Researcher: The target is an SLH domain-containing protein from Brevibacillus, possibly just one domain of it. The site is a mostly helical surface, and the binder is a nanobody, numbered sequentially rather than by an antibody scheme.

Target: MGKYGDTALMTMKLVESQEASSPLEAWERASIHMFGAGTASQKKGCPKSAFFGLCEEGFVRGIEPGSYTTSVDNKAYALQAVEWLKKNPSLSPKPTQLWKALHIPKSHNNQMDVVLSLWNHGYIDR

Starting nanobody: EVQLVESGGGLVQAGGSLGLSCSASGLTGSILISGWYRQAPGKQREFVARIFSGGITNYADTVKGRFTISRDNAKNTVYLQMNSLKPEDTAVYYCSSLISNSGRYWGQGTLVTVSS

In silico complex, binder last:
Amino acid sequence: MGKYGDTALMTMKLVESQEASSPLEAWERASIHMFGAGTASQKKGCPKSAFFGLCEEGFVRGIEPGSYTTSVDNKAYALQAVEWLKKNPSLSPKPTQLWKALHIPKSHNNQMDVVLSLWNHGYIDR
Amino acid sequence: EVQLVESGGGLVQAGGSLGLSCSASGLTGSILISGWYRQAPGKQREFVARIFSGGITNYADTVKGRFTISRDNAKNTVYLQMNSLKPEDTAVYYCSSLISNSGRYWGQGTLVTVSS
């Protein structure tokens, strides 16, 4: 699992420990740790919006539903990925395999790294 | 402007069936997710069903096996077929859609009343 998956996991650990005051602060701190402040990788929107899209709909254990992102596209991709995984629970796809299975007519941009990291570590109810 | 309009609500006897539809107009992008939510008096709005642009569907546990969501892309219309209705299904049913590069939109709701 790549650095965006690790960013999602560190975000969850900061939330669980109450070290960050909000999930948005937690992602900010985790992404700075992984990529360095102000870098293009730290600011990349697609994985961040996938993470918070799931949070808005209450799919991430430990984070209340709410308003965390204005992106609807990456939210929809993440939600679709979760439902695919629930319907295929014995499969263990890599991020690019999961993206391909959704038939989305766009290039993958680390959204599935986030989804799979949360799924594989028990943060999304099966 | 994007508008979602529900229709098909009404009064039905327990054990009966009812079909809801939701027509979308004024679209500024593609529909990524269409869904149905419901709110009974004195209760919080709850998720009922959704269908993704790729065809994957998801249902609340309380309606699985009884309700079916489907869509007609040519008409920009999403449907909810409700079978084996129970009094606890009584609610205002809202259609919702997530539209690419635009946002989430809601209909005004249609009342479904299931009498015992």
């Amino acid at each position: 699992m790549g650095k965006y998956g690790d960013t999602a996991l560190m975000t969850m650990k900061l939330v669980e420990s109450q070290e960050a005051s909000s999930p948005l602060e937690a992602w900010e701190r985790a992404s700075i740790h992984m990529f360095g402040a102000g870098t293009a990788s730290q600011k990349k929107g697609c994985p961040k919006s996938a993470f918070f899209g799931l949070c808005e709909e209450g799919f991430v254990r430990g984070i209340e539903p709410g308003s965390y992102t204005t992106s609807v596209d990456n939210k929809a991709y993440a939600l679709q990925a979760v439902e695919w995984l629930k319907k295929n629970p014995s499969l263990s796809p890599k991020p690019t395999q999961l993206w391909k299975a959704l038939h989305i007519p766009k290039s993958h941009n680390n959204q599935m790294d986030v989804v799979l990291s949360l799924w594989n570590h028990g943060y999304i109810d099966r | 402007e994007v508008q979602l309009v529900e229709s098909g609500g009404g009064l039905v006897q327990a054990g009966g069936s009812l079909g809801l539809s939701c027509s979308a107009s004024g679209l500024t992008g593609s529909i990524l997710i269409s869904g149905w939510y419901r709110q009974a008096p004195g209760k919080q709005r709850e998720f009922v069903a959704r269908i993704f642009s790729g065809g994957i569907t998801n249902y609340a546990d309380t309606v699985k096996g009884r309700f079916t969501i489907s869509r007609d892309n040519a008409k920009n219309t999403v449907y909810l077929q409700m079978n084996s209705l129970k009094p606890e299904d009584t609610a205002v049913y809202y259609c919702s859609s997530l539209i690419s590069n635009s946002g989430r939109y809601w209909g005004q709701g249609t009342l479904v009343t299931v009498s015992s």

How do they meet?

Modeller: Every structure and outcome here is computed, with no binding measurements behind it. Initially, the nanobody's CDR1 residues L32 and I33 rest on target A76. In CDR2, F52 lies against target L79, Q80 and E83. CDR3 reaches target V72, D73 and K75, and its R104 forms a salt bridge with target E57.

Researcher: What does S102I in CDR3 do?

Modeller: It comes out ahead in the prediction and becomes the working design. Serine and the more hydrophobic isoleucine both only graze target V72. Elsewhere, binder G55 gains a backbone hydrogen bond to target E83, while binder N101 loses its bond to target D73, so the benefit may be indirect.

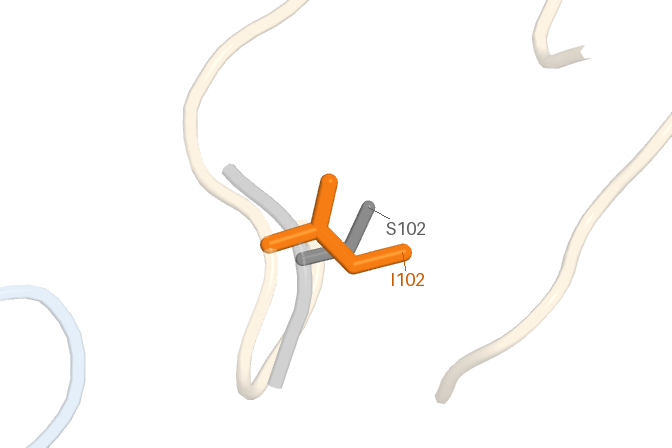
S102I, with the old binder laid onto the new pose, the old side chain gray and the new orange; target residues, blue in close-ups, are too distant to appear. Only one of the repeated predictions is pictured each time, with dashes for its possible hydrogen bonds; the discussion ignores those that don't recur across predictions.

Researcher: And I102V at the same position?

Modeller: The prediction is essentially level, so I102 stays. Valine is a carbon smaller and brushes target V72 just as lightly, suggesting that the extra carbon matters little.

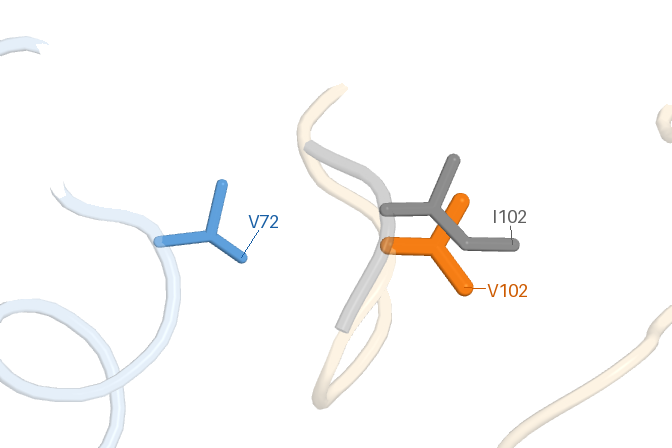
I102V beside target V72.

Researcher: What about R50K with N58Q, both in CDR2?

Modeller: Predicted binding is about the same, and neither edit is kept. Lysine, positive like arginine, preserves the hydrogen bond to target E57's backbone and the contact with target F59. Asparagine at 58 skims target F59 and K86, glutamine only F59. These conservative swaps seem to leave the main interactions intact.

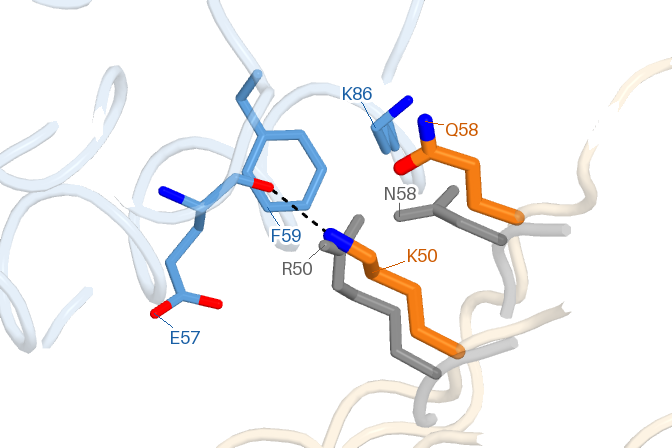
R50K and N58Q with target E57, F59 and K86.

Researcher: How do F52Y and G54R fare together in CDR2?

Modeller: This variant falls far behind in the prediction. In the working design, F52 nestles against target F59, L79 and E83, and G54's backbone hydrogen-bonds to target E83 and K87. The variant has no reliable placement, so its contacts are unknown. The added hydroxyl or the bulky arginine could disturb that close fit, but their effects cannot be separated.

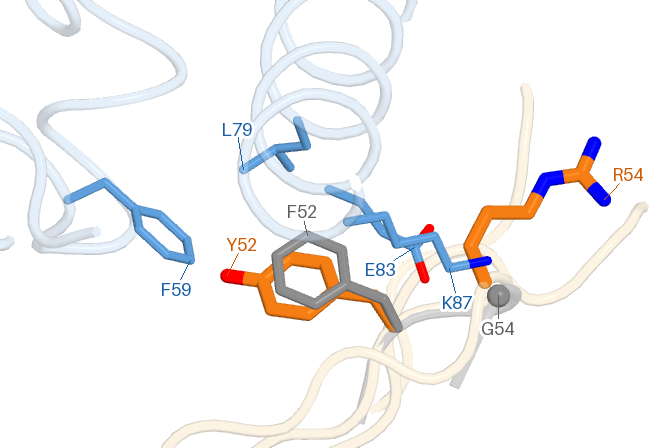
F52Y and G54R laid onto the earlier pose, with target F59, L79, E83 and K87.

Researcher: And the neighbouring G55R, alone?

Modeller: It is predicted to impair binding. G55's backbone bonds to target E83, and with arginine there the nanobody's position becomes uncertain. A positive charge near glutamate looks attractive, but the loop may need glycine's small size or backbone freedom.

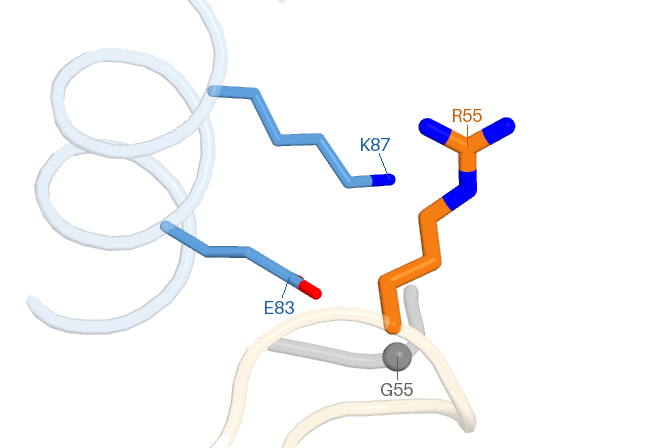
G55R laid onto the earlier pose, with target E83 and K87.

Researcher: What happens with G54K in CDR2 plus G103F in CDR3?

Modeller: The pair is predicted to impair binding severely. G54 had backbone bonds to target E83 and K87, whereas G103 scarcely met target V72, and no trustworthy pose emerges afterwards. Both variants with a long, positive side chain at 54 fare badly, which casts suspicion there, though neither isolates it.

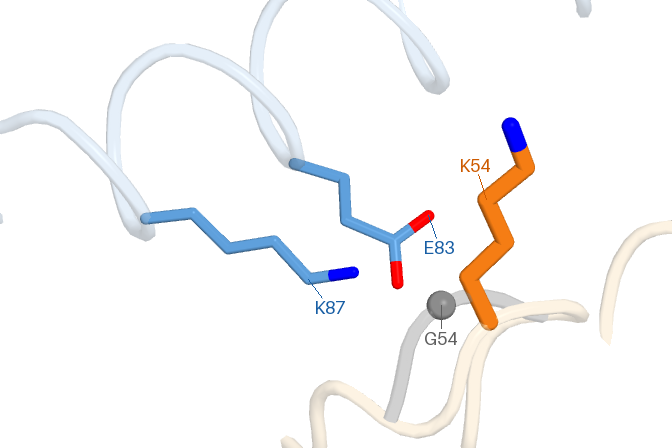
G54K with target E83 and K87.

Researcher: What about N101G in CDR3?

Modeller: That edit is predicted to improve binding and joins the working design. Both residues make only faint contact with target V72 and D73, so the contacts don't explain the gain.

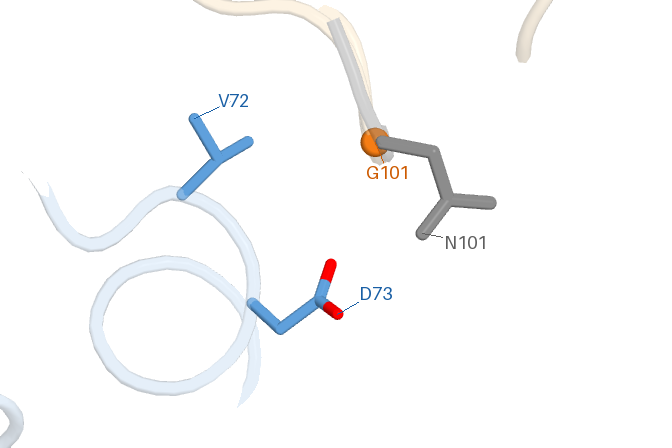
N101G with target V72 and D73.

Researcher: Then N58F in CDR2, together with G101L in CDR3?

Modeller: The variant comes out behind in the prediction, so N58 and G101 remain. Light contacts become closer ones: F58 presses on target F59 and K86, and L101 on target D73. Binder T57 also gains a backbone hydrogen bond to target K86. Covering charged residues with hydrophobic groups may cost more than the packing earns, though either edit could be responsible.

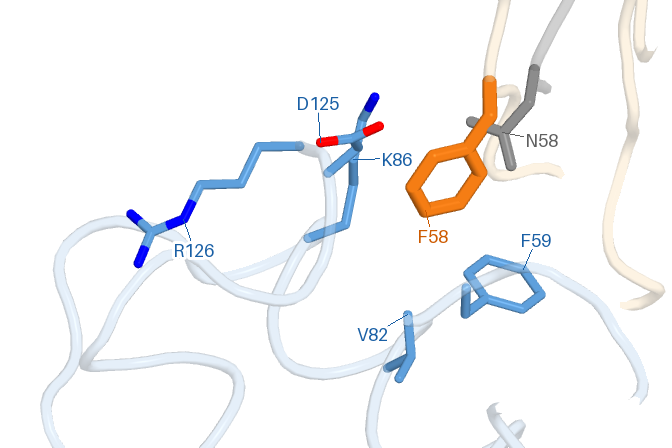
N58F with target F59, V82, K86, D125 and R126.

Researcher: What does L98I in CDR3 do?

Modeller: It lands far behind in the prediction. Leucine lies against target K75, while isoleucine meets target V72, and the nanobody shifts. Binder L32 trades target Q80 for D73, binder I33 trades target L79 for A76, and binder F52 picks up target Q80. Binder R50 loses its bond to target E57's backbone. Isoleucine branches nearer the backbone, which may be enough to unsettle the wider interface.

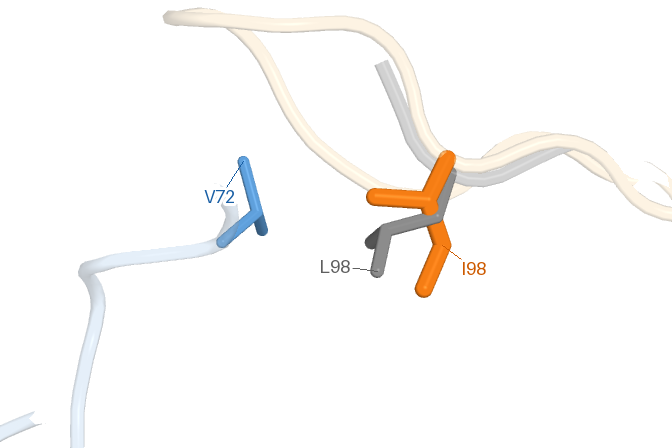
L98I with target V72, the old binder laid onto the new pose.

Researcher: And L32G, in CDR1?

Modeller: It is predicted to impair binding greatly. Leucine sits against target A76 and Q80, while the glycine variant cannot be placed with confidence. Removing the side chain probably takes away a hydrophobic anchor on the helix.

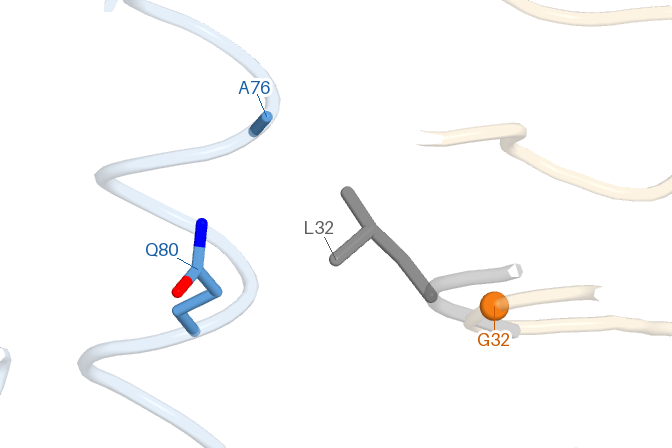
L32G with target A76 and Q80.

Researcher: How does F52D in CDR2 turn out?

Modeller: The prediction puts it far behind. The aromatic ring rested on target F59 and E83, and no dependable arrangement is found with aspartate. The edit removes a broad packing surface and could bring a negative charge near target E83, both plausible penalties.

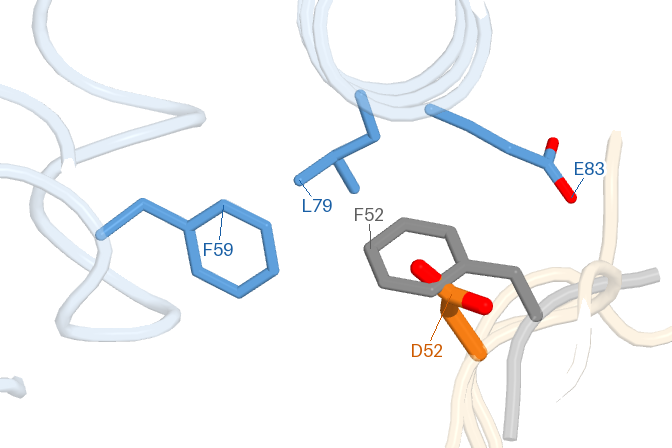
F52D with target F59, L79 and E83.

Researcher: What about S53Y, next door?

Modeller: It comes out behind in the prediction, leaving the working design unchanged. Serine just reaches target E83, and tyrosine just reaches target Q80 in a shifted pose. Binder R50 loses its hold on target E57's backbone and F59. Binder L32 moves from target Q80 to D73, while binder I33 and F52 gain target A76 and Q80, respectively. The drift resembles that with L98I, suggesting that the large ring promotes a less favorable seating.

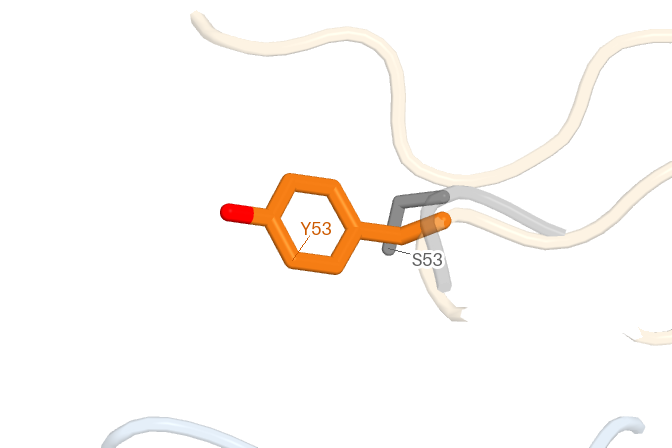
S53Y, the old binder laid onto the new pose, with no target residue near enough to draw.

Researcher: And N58D in CDR2?

Modeller: This one is predicted to improve binding and is carried forward. Asparagine only brushed target F59 and K86, whereas aspartate forms a salt bridge with that lysine. The shape hardly changes, so the complementary charge is the likely reason.

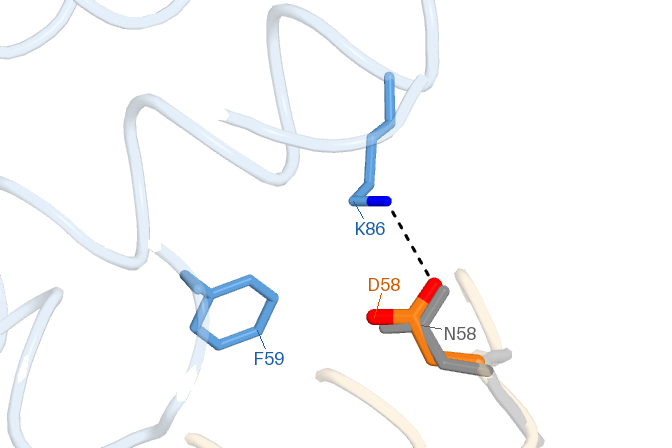
N58D with target F59 and K86.

Researcher: What does L32E do in CDR1?

Modeller: It drops far behind in the prediction. Glutamate keeps leucine's contact with target A76 but loses target Q80. Together with the glycine result, this suggests that the position needs hydrophobic bulk.

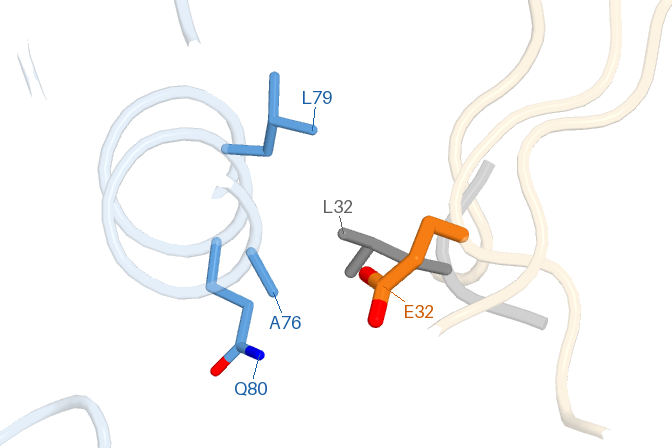
L32E with target A76, L79 and Q80.

Researcher: How about I56L in CDR2 with S100T in CDR3?

Modeller: They come out ahead in the prediction, and both enter the working design. I56 lay against target E83, K86 and K87. Leucine keeps the packing on E83 and K86 and adds a backbone hydrogen bond to E83. S100 grazed target A76, while threonine has no consistent contact. Binder R50 gains a salt bridge with target E57 and binder F52 gains packing on target L79, although binder D58 loses its bridge to target K86. Neither edit can be credited alone.

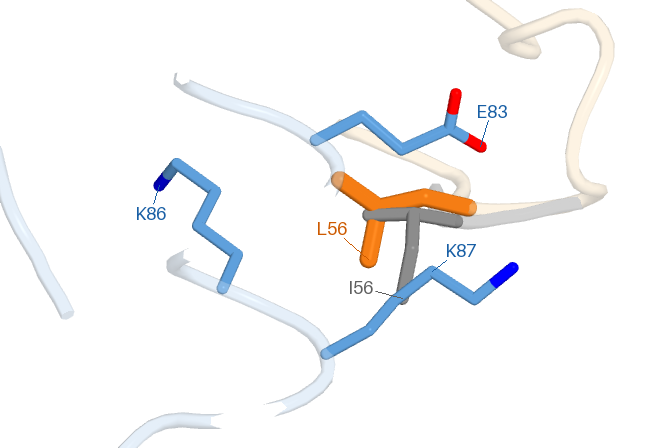
I56L with target E83, K86 and K87.

Researcher: Which design is best overall?

Modeller: That variant, carrying I56L, N58D, S100T, N101G and S102I. It comes out far ahead of the start in the prediction, with a confidently modelled interface.

Its sequence: EVQLVESGGGLVQAGGSLGLSCSASGLTGSILISGWYRQAPGKQREFVARIFSGGLTDYADTVKGRFTISRDNAKNTVYLQMNSLKPEDTAVYYCSSLITGIGRYWGQGTLVTVSS

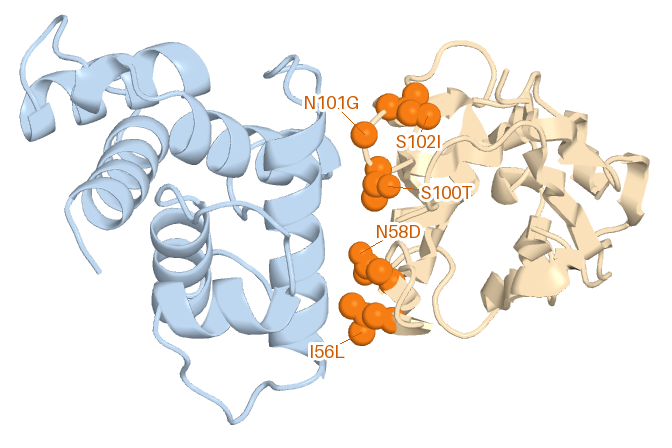
The whole final complex, with the target pale blue, the binder pale orange and side chains that differ from the start as orange spheres.

Researcher: So what does this target want from a binder?

Modeller: The predictions favor hydrophobic side chains at binder L32 and I33, against the target helix around A76, L79 and Q80, and an aromatic F52 against target F59, L79 and E83. They favor glycines at binder 54 and 55, whose backbones join that of L56 in bonding to target E83. Target E57 takes salt bridges from the positive binder residues R50 and R104, although R104 also sits near the like charge of target K75, and a hydrogen bond from framework Y37.

On the binder, they also prefer leucine at 98, glycine at 101, isoleucine or valine at 102, and aspartate at 58, though its salt bridge does not persist. They argue against stripping or charging 32, an acid at 52, bulky residues at 53 and 55 and probably 54, and isoleucine at 98. Added contacts alone do not ensure better predicted binding.